# Fitting a minibinder to the protein component of ribonuclease P

How does a small protein hold a surface where positively charged lysines and arginines lie beside exposed nonpolar side chains? Covering the nonpolar groups is favorable, but burying a charge without a partner is costly. This site on the ribonuclease P protein component from Pseudomonadota poses that problem for a 63-residue minibinder.

Target sequence: MEQTFARRYRLTKTDEFSSVFGFRKAIRGKLLMLHYQPRPESNTEARLGLVVGKKLLKRAVDRNLVKRIVREQFRLRRAALPPVDLVVRLACKPAPLDRKQVADDFVALLDKLQRPRNKRDGQ

Starting binder: GSEVFFRRYYRVEGKAEEPSEKMLEFMVFLIDYASEKGKNIFELTEEEFNRAYREFMKEWRAQ

Folding the sequences together gives this model.
């Protein structure tokens, strides 16, 4: 499974994470927060970084479950994404941790990312 | 700006090619800290950054 998340789709360096966080674009979901930064070159792939902190989920199995769900939904949808660097983080403690809720939350965030800005603002 | 502060932090705390769990958790803490002040992380002063780091380390060590 881990081999299907190829390096070209993954943020791997500290500078890549900090660049996304510093760009000031984020969308908040119910459990997750999606930080994003457009990539400067139009023919590049979307990439994903993940942060699931111990403060919100103490058990490693639970943190890995959240990461796996997000990676899978990203894999299924990444071809339709613009060239963007994404950092997805858990933003609040799930009570309880529900696989479908995590998946649905991430999918909704991706949909919001792709909505035309004018139509979303109600112009 | 805070880019200088981030570069300094990387040299002290995050020298691995891939960021440590501690580094990633600090970045998240810093985003939330700045948001409470109505700022993004690039708008934090050096004093605000240093205070955020001290508060983060207090929680981190308590774990």
């Amino acid at each position: 499974m881990e081999q299907t998340f190829a390096r070209r789709y993954r943020l791997t360096k500290t500078d890549e994470f900090s660049s996304v966080f510093g760009f000031r674009k984020a969308i908040r979901g119910k459990l997750l927060m999606l930080h994003y930064q457009p990539r400067p070159e139009s023919n590049t792939e979307a990439r994903l970084g993940l942060v699931v902190g111990k403060k919100l989920l103490k058990r490693a199995v639970d943190r890995n479950l959240v990461k796996r769900i997000v990676r899978e939904q990203f894999r299924l949808r990444r071809a339709a994404l613009p060239p963007v660097d994404l950092v997805v983080r858990l933003a609040c403690k799930p009570a309880p941790l529900d696989r479908k809720q995590v998946a649905d939350d991430f999918v909704a965030l991706l949909d919001k990312l792709q909505r035309p800005r004018n139509k979303r603002d109600g112009q | 700006g805070s880019e200088v502060f981030f570069r300094r932090y990387y040299r002290v705390e995050g020298k691995a090619e891939e960021p440590s769990e501690k580094m990633l958790e600090f970045m998240v803490f810093l985003i939330d800290y700045a948001s409470e002040k109505g700022k993004n992380i690039f708008e934090l002063t050096e004093e605000e950054f240093n205070r955020a780091y001290r508060e983060f380390m207090k929680e981190w060590r308590a774990q």

All structures and changes in binding described here come from computation, not measurement. Each step makes replacements in the binder and is compared with the working design, the best one so far.

## The central helix and its flanking loops

What is the predicted verdict on P19I+M27L?

Neutral, so the start remains the working design. In the loop before the central helix, binder P19 rests against target K13, T14 and F17. Isoleucine loses K13 but gains a hydrogen bond between its backbone and that of target T12. On the helix, binder M27 spans target T14, F17, S18 and F21, whereas leucine reaches only F21. The new bond may offset the lost packing.

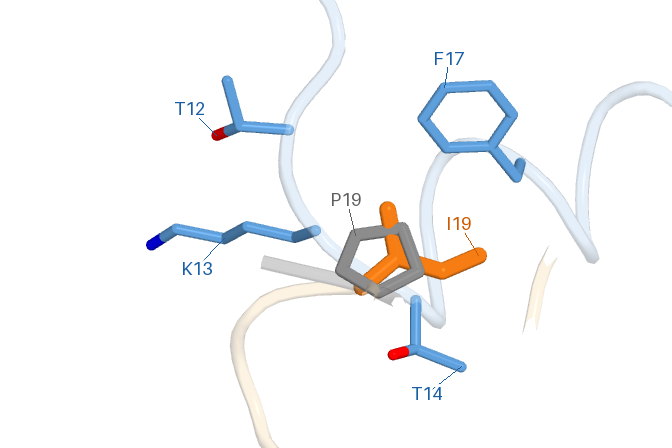
Binder P19I beside target T12, K13, T14 and F17, with the old side chain gray, the new one orange and the target residues blue. Each close-up shows one of several predicted models, with close polar atoms joined by dashes; the text counts only contacts that most of the models share.

Is E21Y+V28W expected to enhance affinity or reduce it?

It is expected to reduce it greatly, and the pair is dropped. On the central helix, binder E21 lies against target K54, and binder V28 against target V51 and R89. The variant cannot be placed reliably, so its contacts are unknown. Tryptophan may be too large for the space valine fills.

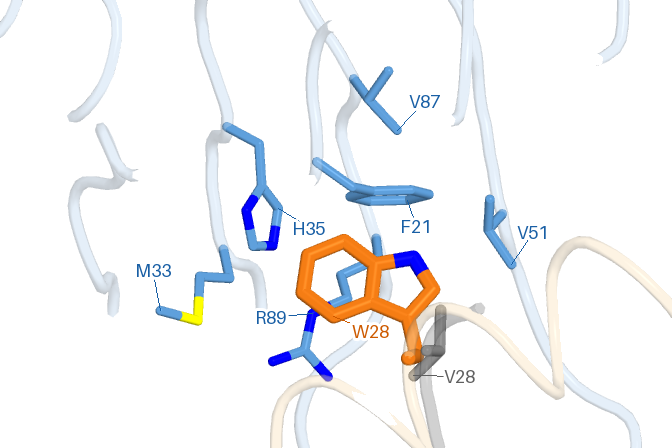
Binder V28W, laid onto the earlier design's pose, near target F21, H35, V51 and R89.

Is predicted binding lost with L24A+E25P?

Yes, it declines steeply, and the working design stands. Binder L24 covers target F17 and V51, while binder E25 sits against target G53 and hydrogen-bonds to the backbone of K54. No trustworthy pose emerges for the variant. Alanine offers much less nonpolar surface, and proline both lacks glutamate's hydrogen-bonding side chain and tends to distort helices, so either could contribute.

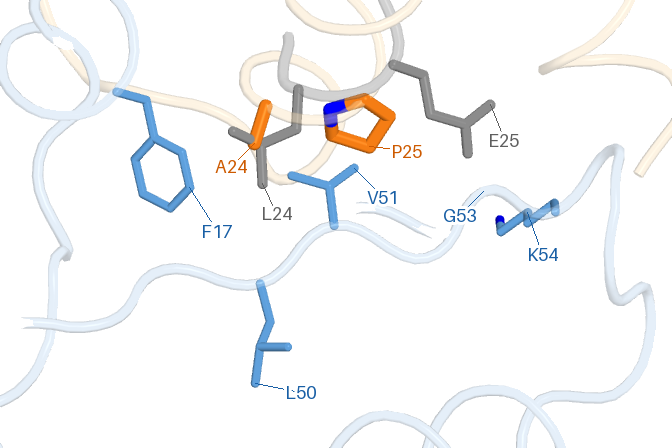
Binder L24A+E25P with target F17, V51, G53 and K54.

Should S2Q+I31H+N40S bind worse than the working design?

No, it is predicted to bind far better, and all three replacements carry forward. Binder H31 keeps isoleucine's contacts with target F21 and H35 and adds a hydrogen bond to the F21 backbone. In the loop after the helix, binder S40 meets target R24 as asparagine does. Position 2, in the first helix, has no lasting contact either way. Binder V28 also gains target F21, and binder I41 gains target S18. This suggests closer seating, though no single replacement can take the credit.

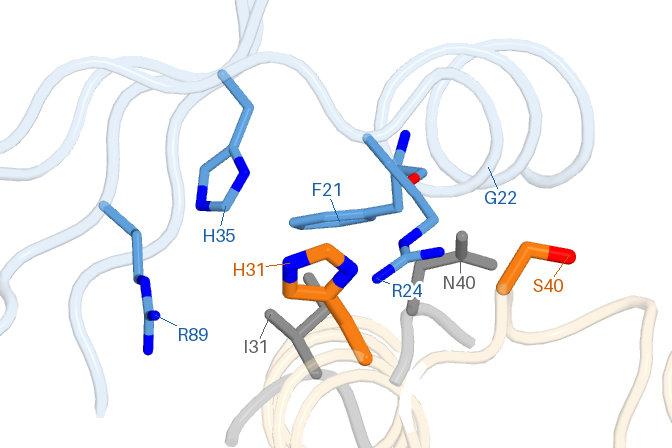
Binder I31H+N40S with target F21, G22, R24 and H35.

Is E21Y+L24K+G38W predicted to be better, worse or a tie?

Much worse, and it is set aside. In the working design, binder E21 now forms a salt bridge with target K67, binder L24 covers target F17 and V51, and the backbone of binder G38 hydrogen-bonds to target R24. The variant's placement is uncertain. Removing a negative charge, adding a positive one beside nonpolar groups and replacing a flexible loop glycine are all possible costs.

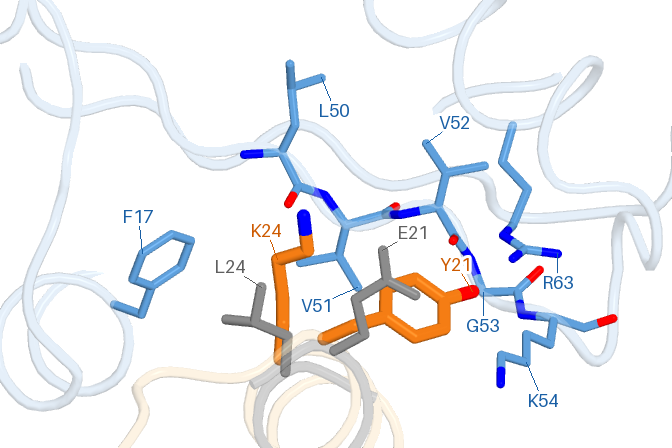
Binder E21Y+L24K, laid onto the earlier design's pose, near target F17, V51, K54 and R63.

What verdict do the predictions give E17T+F42I?

Detrimental, so neither loop replacement stays. Binder position 17 only grazes target T12 and K13 with either side chain. Binder F42 lies over target S18 and G22, but isoleucine finds no stable contact. Binder E21 also loses its salt bridge, and binder I41 loses target S18. A broad ring may reach these small residues more easily than a shorter, branched chain.

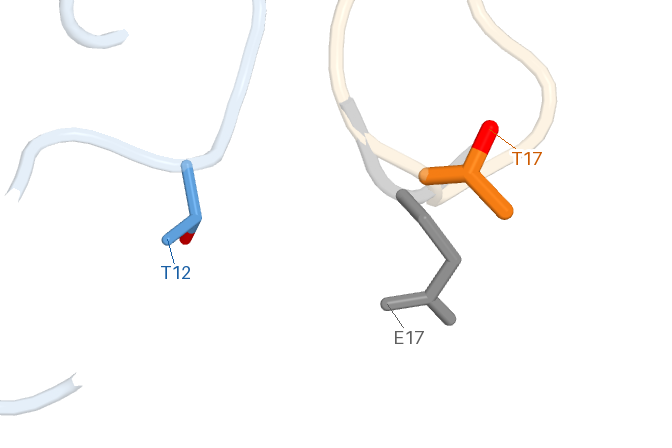
Binder E17T next to target T12.

Would E18W+P19Q+V28Y be expected to raise or lower affinity?

To lower it sharply, which leaves the working design unchanged. Binder E18 pairs with the charge of target R10, binder P19 touches target K13, T14 and F17, and binder V28 nestles among target F21, V51 and R89. The variant has no dependable pose. Crowding at position 28 is again plausible, but the loop changes cannot be excluded.

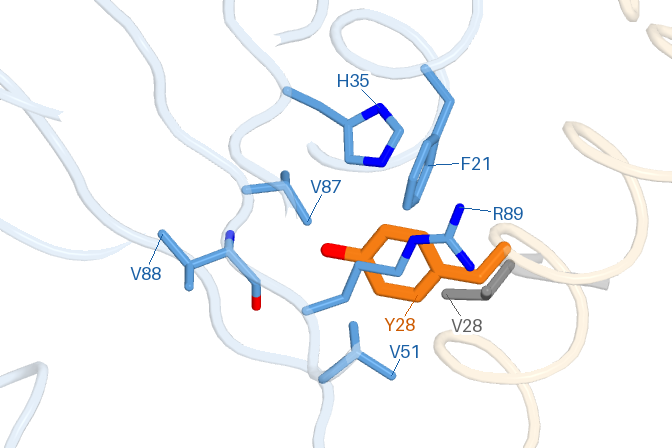
Binder V28Y, laid onto the earlier design's pose, near target F21, H35, V51 and R89.

## The surfaces around target T14 and K54

Does F6L+P19Q cost any predicted binding?

No, predicted binding improves, and both join the working design. In the first helix, binder position 6 shifts from target S18 to T14, while binder F5 takes up S18. Binder Q19 trades proline's packing for hydrogen bonds to target T14 and the T12 backbone, polar groups that suit an amide. Binder E18 loses its salt bridge and binder M27 loses target T14. Either replacement could drive the net gain.

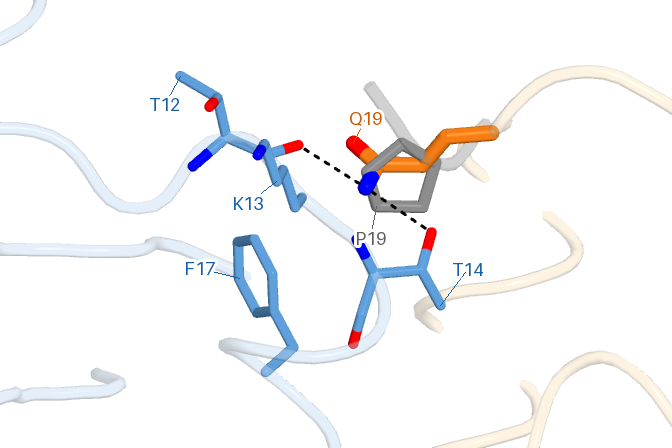
Binder P19Q with target T12, K13, T14 and F17.

Should we expect L6H+Q63Y to bind less well than the working design?

Yes, it is predicted to bind worse and is not kept. Binder L6 leans on target T14, which the more polar histidine hardly reaches. At the binder's C-terminus, tyrosine keeps glutamine's contact with target K54 and adds K55. That extra contact at a probably mobile chain end may be worth less than the packing lost.

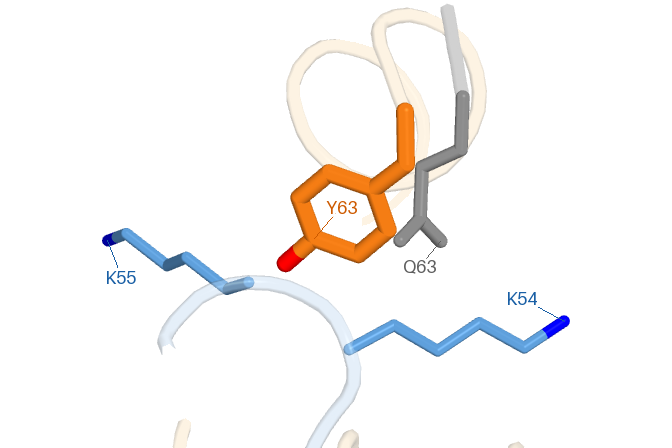
Binder Q63Y beside target K54 and K55.

Better, worse or tied: where do the predictions put V28W+Q63D?

Far worse, so both are discarded. Of binder V28's partners, target F21, V51 and R89, tryptophan retains only R89. Binder D63 lets go of target K54. Elsewhere, binder Q19 gains target F17 and binder M23 loses target T14. The large ring seems unable to occupy valine's nonpolar niche, which fits the earlier aromatic replacements here.

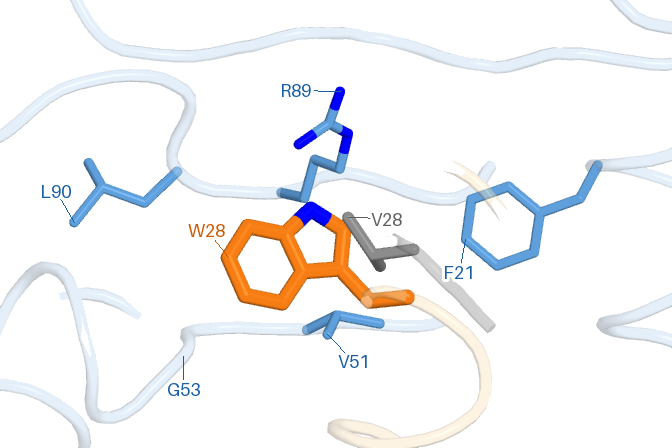
Binder V28W with target F21, V51, G53 and R89.

What is the computed verdict on E25R+Q63F?

Strongly detrimental, and the working design holds. Binder R25 loses glutamate's hydrogen bond to the target K54 backbone and merely brushes V51 and G53. Binder position 63 moves from target K54 to K55. Arginine cannot accept a hydrogen bond as glutamate does, and its positive charge probably sits poorly near these lysines.

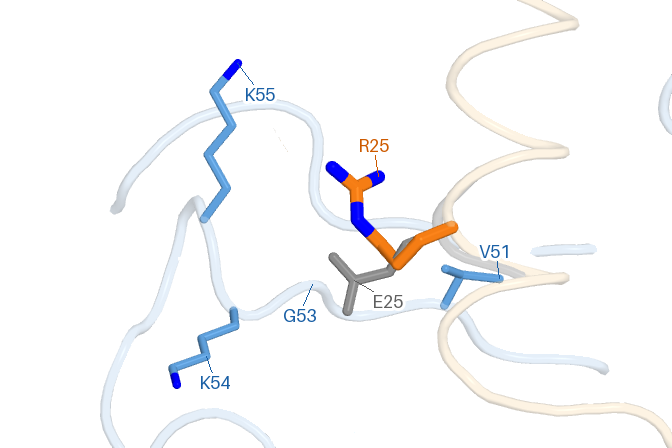
Binder E25R with target V51, G53, K54 and K55.

## The stretch from target T12 to F21

Is Q19P+H31T expected to strengthen or weaken binding?

It is expected to strengthen it, and this becomes the working design. Binder P19 gives up glutamine's hydrogen bonds and again rests on target K13, T14 and F17. Binder T31 keeps contact with target F21 but loses H35 and the backbone bond. Binder E17 gains packing and a salt bridge with target K13, and binder E18 meets target T12. Proline may steady this loop, although its effect is not separated from threonine's.

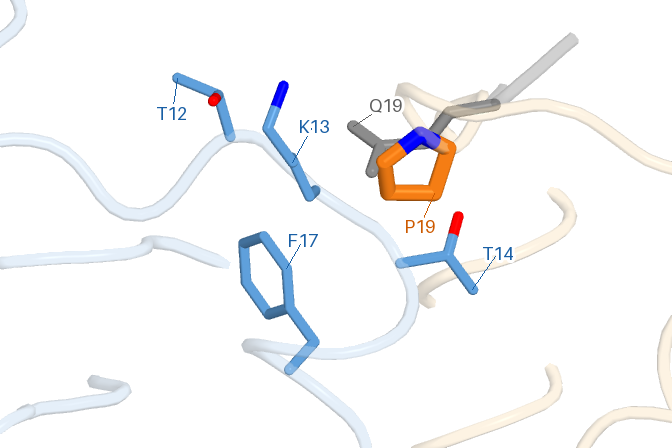
Binder Q19P with target T12, K13, T14 and F17.

Is modelled binding lost with E18D+T31V?

No, it is roughly preserved, and the working design stays. The shorter binder D18 only skims target T12, K13 and T14, where glutamate lies against T12. Binder V31 meets target F21 as the similarly shaped threonine does, and binder Q2 gains target S19. The hydroxyl at position 31 appears dispensable.

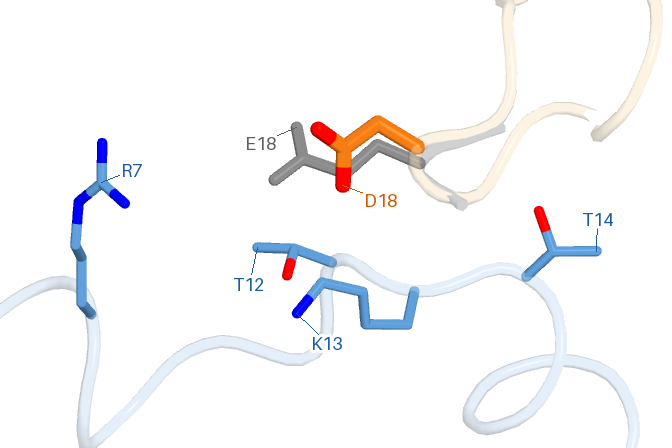
Binder E18D with target R7, T12, K13 and T14.

Should P19Q+M27Q hold the target more weakly than the working design?

Yes, the prediction is weaker, and the pair is rejected. Binder Q19 hydrogen-bonds to target T14 but loses F17, and binder E17 and E18 lose their holds on target K13 and T12. Binder Q27 keeps methionine's contacts with target F17, S18 and F21 and adds bonds to the T14 and S18 backbones. Those bonds may not repay the burial of an amide beside aromatic rings. Since P19Q also appears in an improved variant, glutamine there is not clearly to blame.

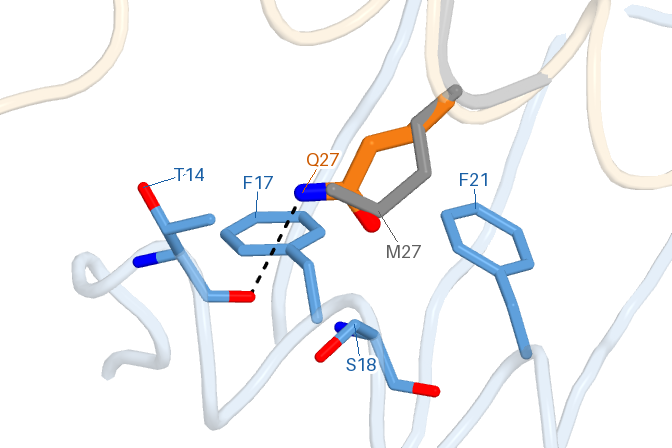
Binder M27Q with target T14, F17, S18 and F21.

## The binder's helices and the loop facing target R24

Does Q2T+E25D+I41Y come out better, worse or level in the predictions?

Far worse, and nothing carries forward. Binder Q2 by now hydrogen-bonds to target S18 and the D15 backbone, whereas threonine simply touches D15. Binder D25 loses the bond to the target K54 backbone, probably for lack of reach. Binder Y41 exchanges target G22 for F21 and adds hydrogen bonds to S18. Binder M23 and M27 gain target T14, but binder Y9 loses it, binder E18 loses target T12, and binder E21 loses its current salt bridge, with target R63.

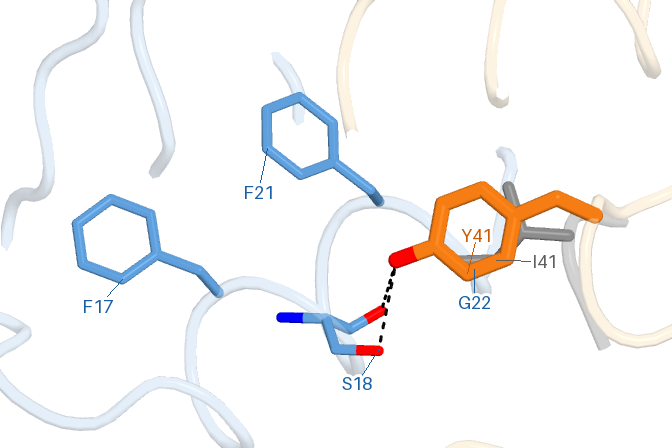
Binder I41Y with target F17, S18, F21 and G22.

And the predicted verdict on L6F+Y10F+E25D?

Severely detrimental, so the working design remains. Binder L6, now against target D15, becomes a phenylalanine with no steady partner. Binder F10 scarcely reaches target T14, where tyrosine packs, and binder D25 again misses the target K54 backbone. Binder Q2 and F5 lose their contacts, although binder E18 gains a salt bridge with target R10 and binder M27 gains target T14. The recurrence of E25D suggests that charge alone is insufficient there.

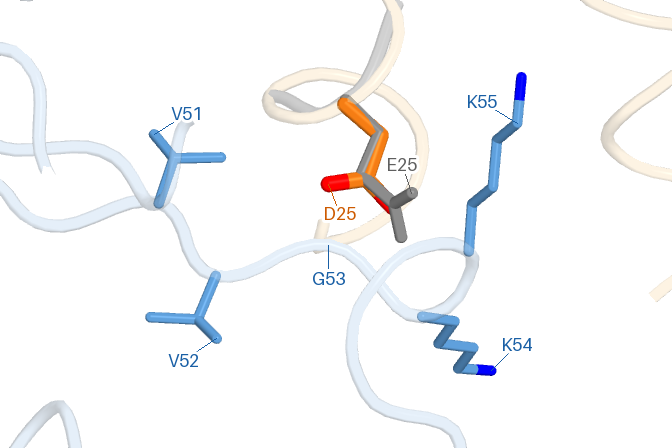
Binder E25D with target V51, V52, G53 and K54.

Is L24K+K39N expected to enhance or reduce affinity?

It is expected to do neither, and the working design is retained. Binder K24 covers target F17 and V51 as leucine does, presumably with its hydrocarbon stem. Binder position 39 bonds to target R24 through its backbone, which asparagine preserves. Binder E21 loses its salt bridge with target R63. This tolerance suggests that L24K alone does not explain the outcome of E21Y+L24K+G38W.

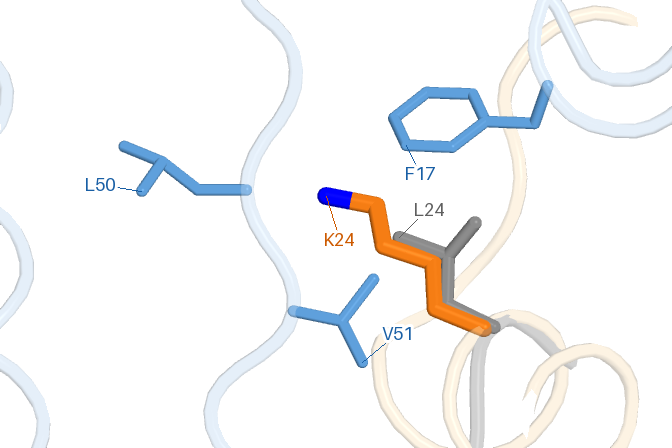
Binder L24K with target F17, L50 and V51.

## The whole interface

Which design ranks best overall?

The one produced by Q19P+H31T. It differs from the start by S2Q+F6L+I31T+N40S, is predicted to bind far better, and has a confidently modelled interface.

Final binder: GQEVFLRRYYRVEGKAEEPSEKMLEFMVFLTDYASEKGKSIFELTEEEFNRAYREFMKEWRAQ

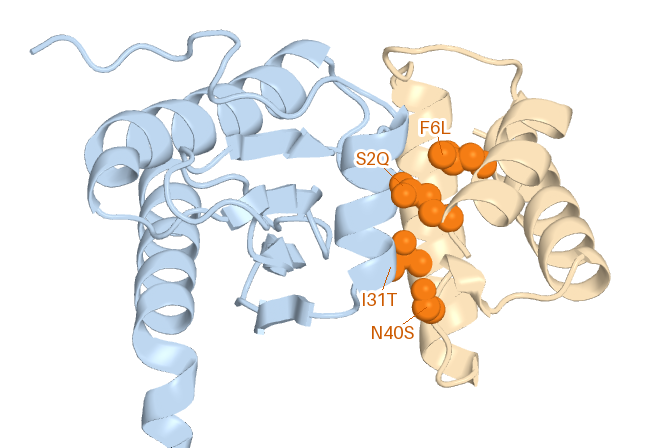
The final complex, with the target pale blue, the binder pale orange and the side chains that differ from the start as orange spheres.

What does this target want from a binder?

The predictions favor a central helix that covers target F17, F21 and V51 with well-sized side chains: leucine or another long aliphatic stem at binder position 24, methionine at 27, valine at 28, and compact threonine or valine at 31. They also favor glutamate at 25, long enough to bond to the target K54 backbone.

Around this core, binder E17, E21, D32 and E59 pair with target K13, R63, R89 and K55, respectively. The binder's first helix and P19 loop enclose target T14, while its residues 38 to 42 supply backbone bonds to target R24 and nonpolar cover for S18 and G22.

The predictions disfavor variants with a large aromatic at binder position 28, or with proline, arginine or aspartate at 25. More tentatively, they argue against losing the binder's F42 ring or placing glutamine at 27. Every step combines replacements, so these preferences are inferences, firmest where the same pattern recurs.